# Reshaping a minibinder against a Methanospirillum DNA-binding protein

The surface this binder covered ran from a cluster of acidic side chains, across a helical stretch rich in nonpolar residues, to a loop carrying tyrosine, isoleucine and threonines. It belonged to our target, a DNA-binding protein from Methanospirillum, or possibly one domain of it.

Here is the target sequence: MSAEEESAALIRLGHDDLIAAKILFEKDGPSSIICFHAQQTVEKGLKAVLIRKGTPIRKIHDLVELTELIQDLSLTLPVDGDMVALLNLYAVKARYDDTITDTLSPEEAIEIAKKVIEWSELVTFNH

And here is the starting minibinder, 82 residues long: PTQLVEAGMILTESLVKDAGYKIEKAESEYEVVAIAMKTASILKALREQLLAKGNEEEVRQLREVFGNAARRVYLLVMEKRQ

Predicted structure:
């Protein structure tokens, strides 16, 4: 699979995660699961850009590491890096129930995910 | 750095070090995640308070300070989980 094809597939999967987050939000679903899907959207969007630009990123799950690699390409993220760093924890928190406190609202997480995936489409389109 | 940025650096360092101590003593993955999420919620609340007081340059520097702190909390969890 070419880098272009792999990148496009990740963006499609990222959109699926965003759709899942939005549906769960509309149905008053668990905040931790909503934020997990938002985290997955961001991870896939960042990876799609890095793969499209030729950066090897196998098995990187740390969103901050991914954003540092993006910055090394002289690209500007559409979201605050510190908010992305908070989202990192939802990759782990989603394995536990809702008795553990949240750091982000579902609205905040969905907004970050939306901005990142839309940006990733723009940056990877014939670029 | 300004007094505002320096306060952010001192407060986040204290929070992350305290989280590290508690995570080291934690006896379950549930406890580790609970400590990390609580620490991150305090970091976010502090972030919002300090960013509201800063000028453009202070906000830029504080975002870096809080991003690094949040990442350090994540790394503490990942190291404990192996």
């Amino acid at each position: 699979m070419s880098a272009e094809e792999e990148s496009a597939a990740l963006i499609r999967l990222g959109h699926d995660d965003l759709i899942a987050a939005k549906i769960l939000f509309e149905k008053d679903g668990p905040s931790s699961i909503i934020c997990f899907h938002a985290q997955q959207t961001v991870e896939k969007g960042l990876k799609a850009v890095l793969i499209r630009k030729g950066t090897p990123i196998r098995k990187i799950h740390d969103l901050v590491e991914l954003t540092e690699l993006i910055q090394d390409l002289s690209l500007t993220l559409p979201v605050d890096g510190d908010m992305v760093a908070l989202l990192n924890l939802y990759a782990v928190k989603a394995r536990y129930d809702d008795t553990i406190t949240d750091t982000l609202s579902p609205e905040e997480a969905i907004e970050i995910a939306k901005k990142v995936i839309e940006w990733s489409e723009l940056v990877t389109f014939n670029h | 750095p300004t007094q505002l940025v320096e306060a952010g650096m001192i407060l986040t360092e204290s929070l992350v070090k305290d989280a590290g101590y508690k995570i080291e003593k934690a006896e379950s993955e549930y406890e580790v995640v609970a400590i990390a999420m609580k620490t991150a919620s305090i970091l976010k609340a502090l972030r919002e308070q300090l960013l509201a007081k800063g000028n453009e340059e202070e906000v830029r520097q504080l975002r870096e300070v809080f991003g690094n702190a949040a990442r350090r909390v994540y790394l503490l969890v990942m190291e404990k989980r192996q």

Every verdict on binding came from a prediction, so structures and outcomes alike were computed, not measured.

The binder met the target with its second and third helices. Each variant was built on the best design up to that point, which I'll call the parent sequence, and was compared with it.

## G67M

Under G67M, the predicted interface became stronger. The binder's G67, in helix 3, had only grazed target D82 and A85. Methionine reached farther and settled against target V64, G81 and D82, although binder S41 lost its contact with target T103. Glycine has no side chain, so the gain plausibly came from filling empty space. The replacement was carried forward.

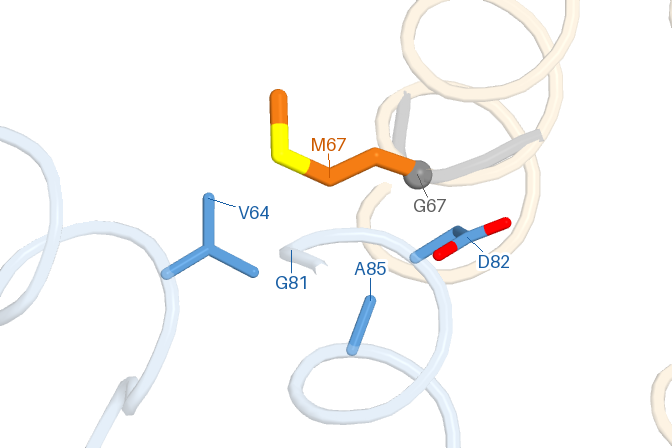
G67M is shown with the old residue in gray, the new side chain in orange, and target V64, G81, D82 and A85 in blue. Only one of the repeated predictions is pictured each time, with dashes for its possible hydrogen bonds; the discussion ignores those that don't recur across predictions.

## V33L and R71M

Now, when it came to V33L with R71M, modelled binding got far worse. In helix 2, leucine kept valine's contacts with target K93, Y96 and I100 and added V92. In helix 3, methionine still lay against target V64 but gave up arginine's salt bridges to D62 and E68. Losing a polar partner for those acids may have hurt, though the bulkier leucine could also have been responsible. Neither replacement was kept.

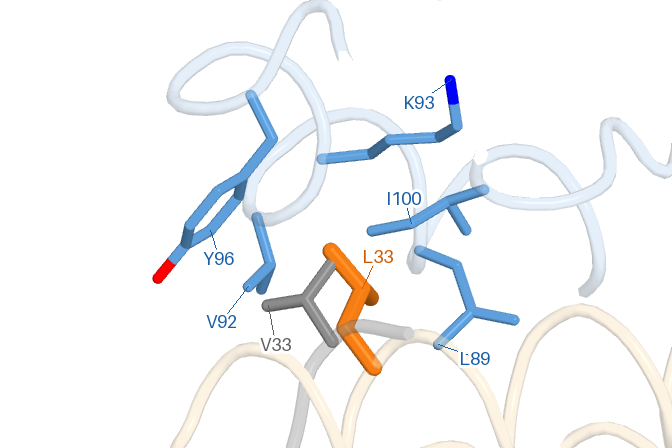
V33L is shown among target L89, V92, K93, Y96 and I100.

## E48D and F66W

With E48D and F66W engineered into the binder, the target was predicted to find it a tighter partner. Binder E48, in helix 2, had sat near the like charge of target E108, while the shorter aspartate made no consistent contact in this model. Position 66, in helix 3, only brushed target D82 with either ring. Binder K44 also gained contact with target M83.

Reduced repulsion was a reasonable explanation, but the replacements were not tested separately. Both entered the parent sequence.

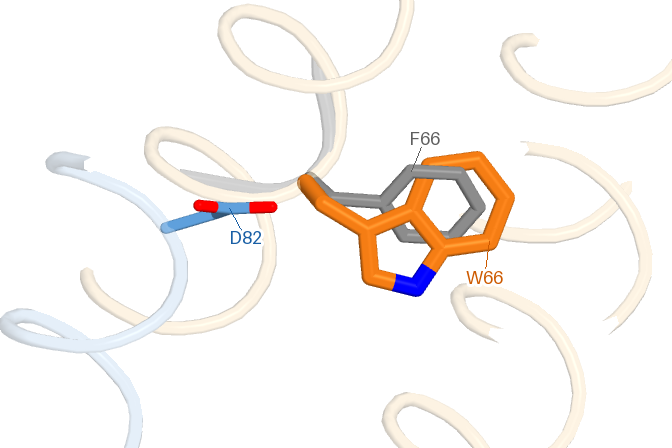
F66W is shown beside target D82.

## R71H

The R71H variant outperformed the parent sequence in predicted binding. Arginine had formed salt bridges with target D62 and E68 and rested against V64. Histidine hydrogen-bonded to D62 and packed against both D62 and V64, while binder M67 slipped away from target V64.

Notice that salt bridges were lost and the prediction still improved. A compact polar ring may have fitted this spot better than a long, flexible charged chain. H71 was kept.

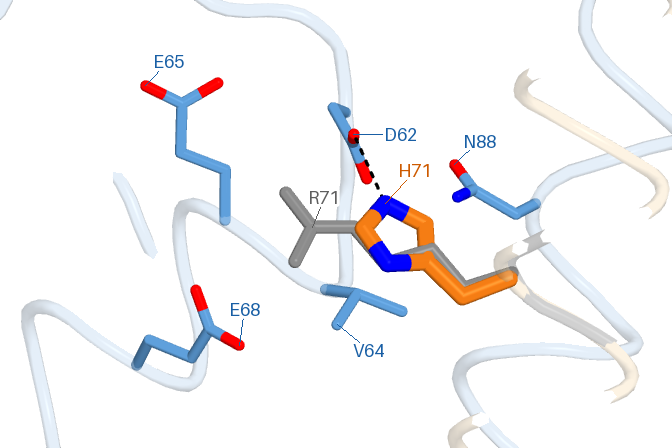
R71H is shown with target D62, V64, E65, E68 and N88.

## R63N

R63N likely made the binder looser than the parent sequence, according to the prediction. Binder R63, in helix 3, had lain against target D80 and D82, with a salt bridge to D80. Asparagine, shorter and neutral, only touched D80. Binder R47 picked up a salt bridge to target D80, and binder W66 gained contact with target D82, but these apparently did not compensate. R63 stayed.

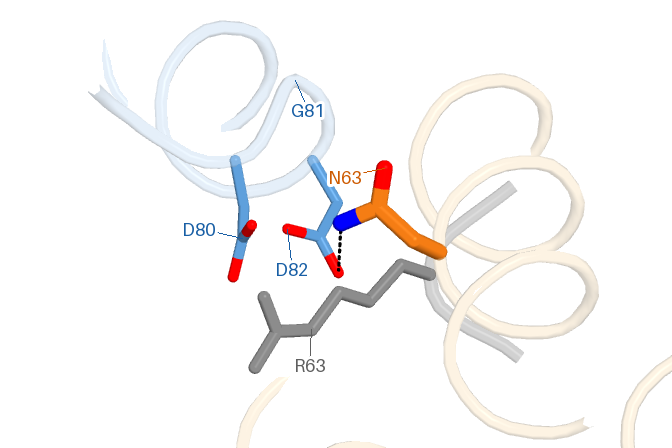
R63N is shown next to target D80, G81 and D82.

## L51K and W66Y

Under L51K and W66Y, the computed interface grew stronger. Binder L51, in helix 2, had skimmed target D82, and lysine found no lasting partner. Tyrosine at binder position 66 stayed at the fringe of target D82, as tryptophan had. Elsewhere, binder R47 gained a salt bridge to target D80, and binder A70 lost contact with target L86.

Extra positive charge near an acidic patch might have helped, but the direct contacts did not explain the gain. Both replacements were carried forward.

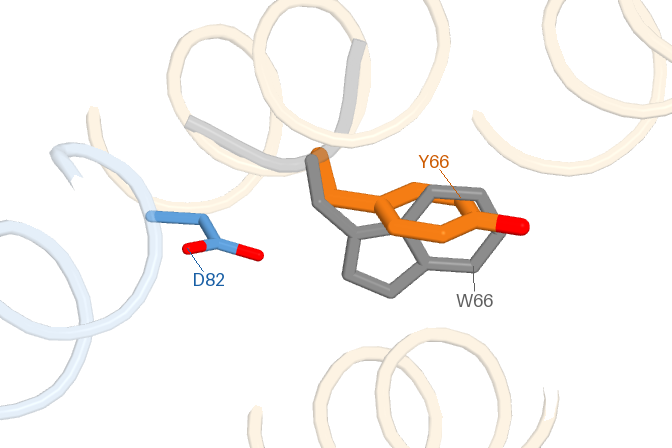
W66Y is shown beside target D82.

## S41R and K44D

When it came to S41R with K44D, both in helix 2, predicted binding got much worse. The variant could not be placed reliably on the target, so we had only the old contacts to reason from. Binder K44 had stretched along target M83, L86 and L104 and formed a salt bridge with E108. Aspartate would have shortened that reach and reversed the charge. Binder S41 had lightly touched target T101, D102 and T103, where arginine might have crowded the loop. The pair was dropped.

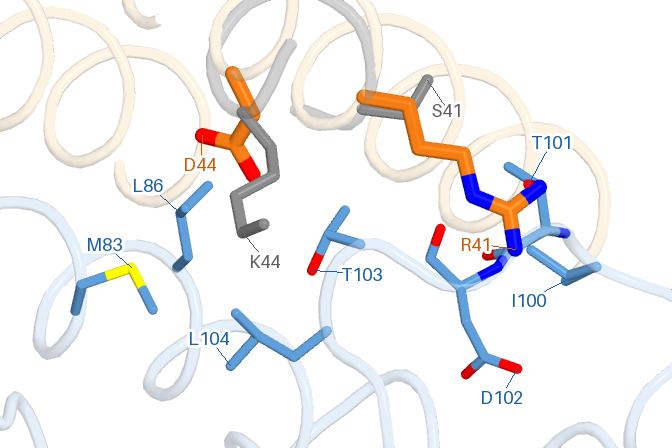
S41R and K44D are laid onto the earlier design's pose, near target M83, L86 and I100 through L104.

## K44L and R47Y

Once K44L and R47Y were built in, the target was expected to find the binder a far looser partner. No trustworthy arrangement of the complex emerged. In the parent sequence, R47 in helix 2 had formed salt bridges with target D80 and D82 and leaned on D82 and M83, while binder K44 paired with target E108. Leucine and tyrosine offered bulk without positive charge, which probably suited this acidic region poorly. The parent sequence stood.

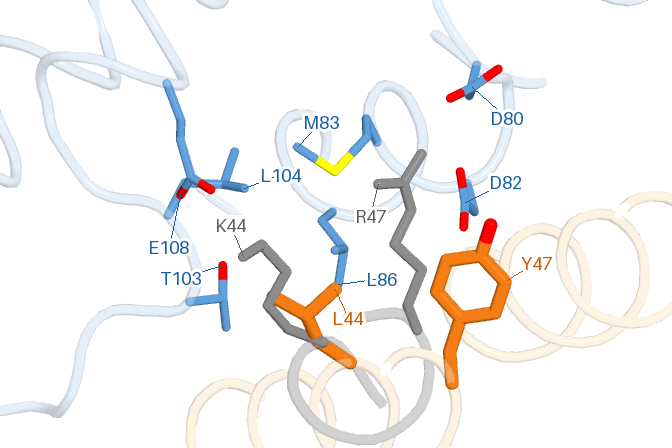
K44L and R47Y are laid onto the earlier design's pose, with target D80, D82, M83, L86 and E108.

## E29V and H71S

The variant with E29V and H71S fell far short of the parent sequence in modelled binding, and its position on the target was uncertain. Binder E29, in helix 2, had packed against target Y96 and hydrogen-bonded to it, a bond that valine's side chain cannot make. Serine at binder position 71 remained polar but lacked the ring that had covered target D62 and V64. Either loss could have mattered, and neither replacement was retained.

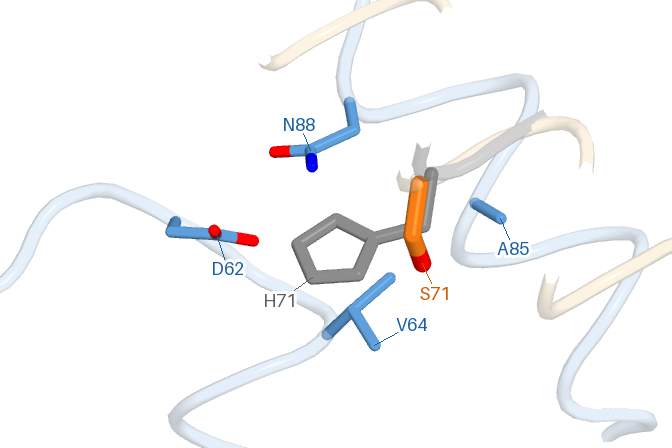
H71S is laid onto the earlier design's pose, with target D62, V64, A85 and N88.

## M37Q and R63L

M37Q with R63L was predicted to make a much looser binder. Binder M37, in helix 2, had nestled among target L89, Y90, K93, I100, D102 and T103. Glutamine hydrogen-bonded to the backbone of target Y90 and V92 but packed only against Y90. Leucine at binder position 63 touched target D82 and lost the salt bridge to D80.

Helix 2 seemed to shift as well: binder A40 and S41 gained contacts with target Y90, while binder Y30 and V33 left target Y96 and binder A34 left target I100. The new hydrogen bonds apparently could not offset the lost packing and charge pairing. Both replacements were set aside.

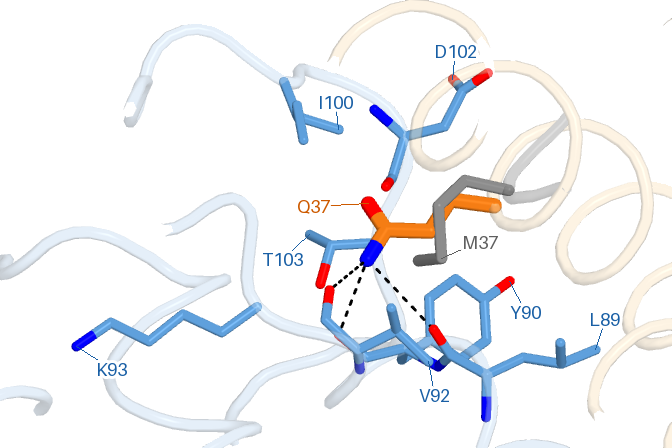
M37Q is shown among target L89, Y90, V92, K93, I100, D102 and T103.

## R47K

Under R47K, the predicted interface became far weaker. Lysine kept the packing and salt bridge with target D82 but lost arginine's bridge to D80 and its contact with M83. Binder K44 also came away from target M83. The charge was unchanged, so shape probably mattered: arginine's broad guanidinium group can span neighboring acids more readily than lysine's amine. R47 remained.

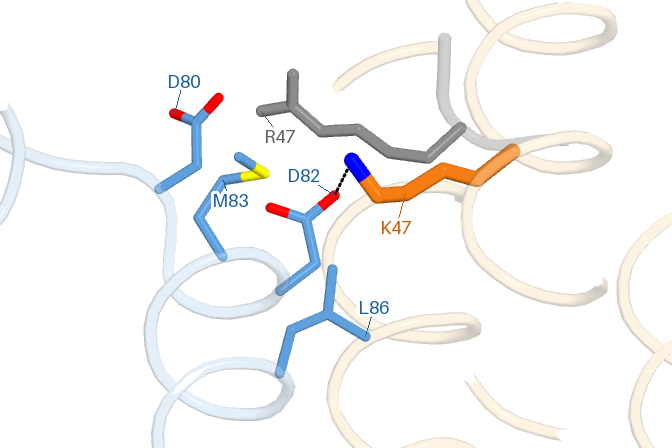
R47K is shown with target D80, D82, M83 and L86.

## H71R

Now, with H71R, which restored the starting residue, computed binding got far worse. Arginine lay against target D62 and V64 and replaced histidine's hydrogen bond with salt bridges to D62 and E68. Binder M67 also regained target V64. Those contacts looked favorable and did not explain the drop, but the direction agreed with the earlier comparison of these residues. Histidine stayed.

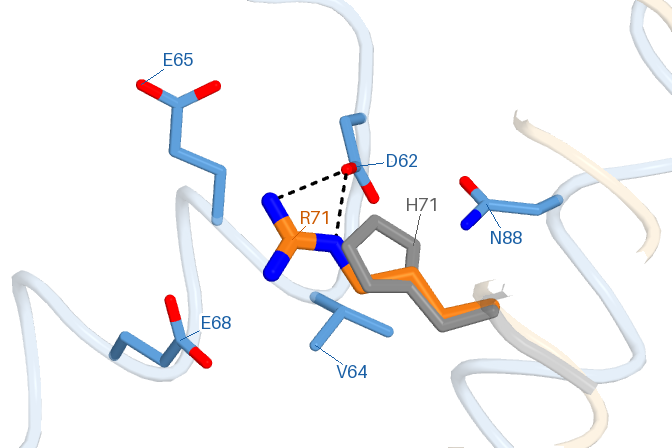
H71R is shown with target D62, V64, E65, E68 and N88.

## Y74N

With Y74N engineered in, the target was predicted to find the binder a much looser partner. Binder Y74, in helix 3, had spread across target D62, N88 and L89. Asparagine still met N88 and L89 but no longer reached D62. Binder A70 recovered its contact with target L86, yet that seemed a poor exchange for a broad aromatic surface. Tyrosine was retained.

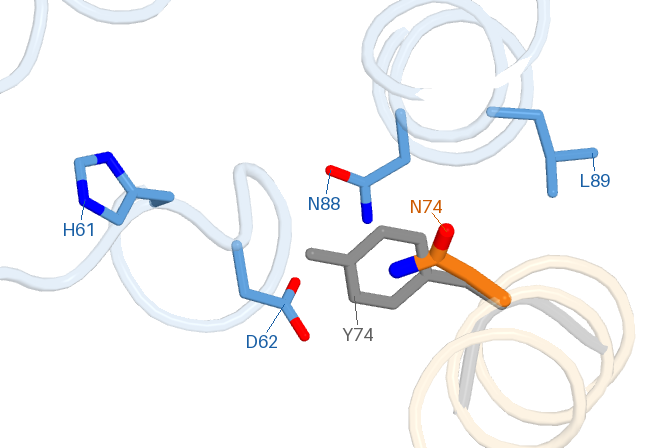
Y74N is shown with target H61, D62, N88 and L89.

## Y30F

The Y30F variant underperformed the parent sequence in predicted binding. At this helix 2 position, phenylalanine preserved the packing against target Y96 and I100 but lost the hydrogen bond to T99. Elsewhere, binder K51 gained salt bridges to target D80 and D82, binder S41 met target T103, and binder R63 lost its packing with target D82. Since only a hydroxyl had been removed, its hydrogen bond was the likeliest missing piece. Y30 stayed.

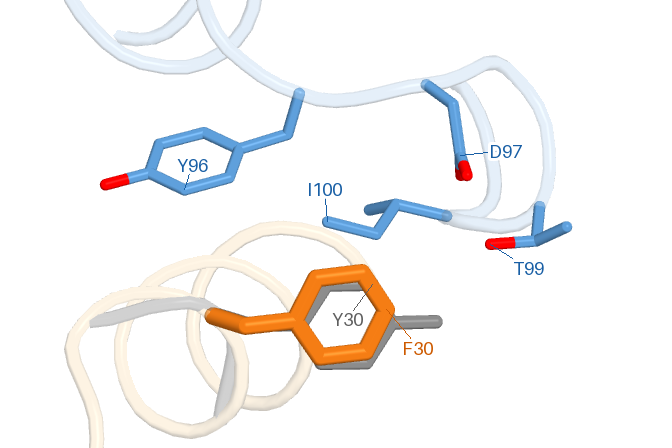
Y30F is shown with target Y96, D97, T99 and I100.

## Y30H and L75P

Y30H with L75P likely made a far looser binder, as the model had it, and no dependable bound structure was obtained. Histidine's smaller ring might not have reproduced tyrosine's contacts with target Y96, T99 and I100. Binder L75 had scarcely met target D62, but it sat within helix 3, where proline could have disrupted backbone hydrogen bonding. The effects could not be separated, and the pair was discarded.

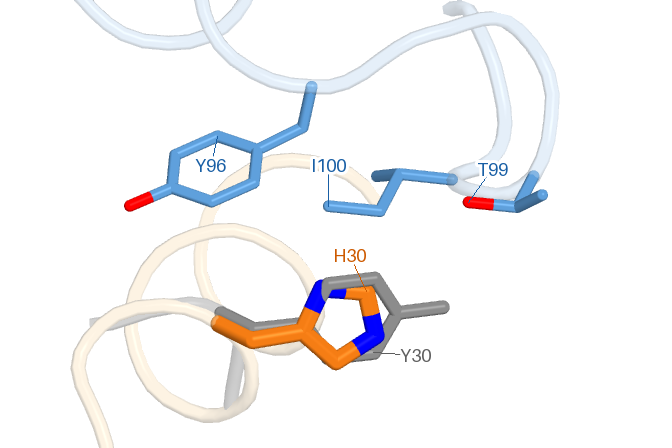
Y30H is laid onto the earlier design's pose, beside target Y96, T99 and I100.

## H71L

Under H71L, the modelled interface became far weaker, leaving the binder without a reliable placement. Leucine is roughly histidine's size, but its side chain could not have supplied the hydrogen bond to target D62. This suggested that nonpolar bulk beside target V64 was not enough. H71 was kept.

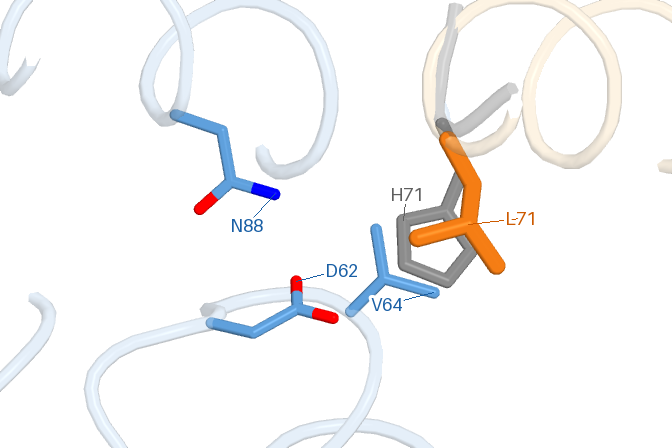
H71L is shown with target D62, V64 and N88.

## The final design: E48D, L51K, F66Y, G67M and R71H

The best design overall was the one that emerged from L51K and W66Y. Relative to the start, it carried E48D, L51K, F66Y, G67M and R71H. Its predicted binding was far better, and its interface was modelled with confidence.

Here is its sequence: PTQLVEAGMILTESLVKDAGYKIEKAESEYEVVAIAMKTASILKALRDQLKAKGNEEEVRQLREVYMNAAHRVYLLVMEKRQ

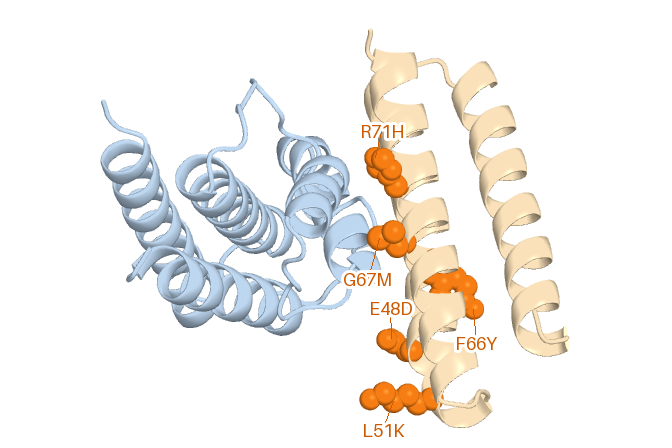
The whole final complex is shown with the target in pale blue, the binder in pale orange, and side chains that differ from the start as orange spheres.

So what did this target want from a binder? At its acidic patch, the predictions favored arginine at binder positions 47 and 63, facing target D80 and D82. Lysine at binder position 44, reaching target E108, also appeared useful, though it was only changed alongside other residues. Binder D48, K51 and Y66 likewise arrived in pairs, and D48 still lay near target E108 in the final model.

Toward the target's loop, the predictions favored tyrosine, hydroxyl included, at binder position 30. The binder's E29, V33 and well-surrounded M37 supported that end, although their contributions were never isolated. Along helix 3, the favored residues were a space-filling methionine at 67, a hydrogen-bonding histidine at 71 and a broad tyrosine ring at 74.

The predictions argued against removing the positive charges facing the acidic patch, shrinking Y74, or putting arginine or leucine at binder position 71. With less certainty, they also argued against a polar residue at 37 or proline within helix 3. Even the conservative replacements R47K and Y30F cost predicted binding, so matching a side chain's charge or ring alone was not enough.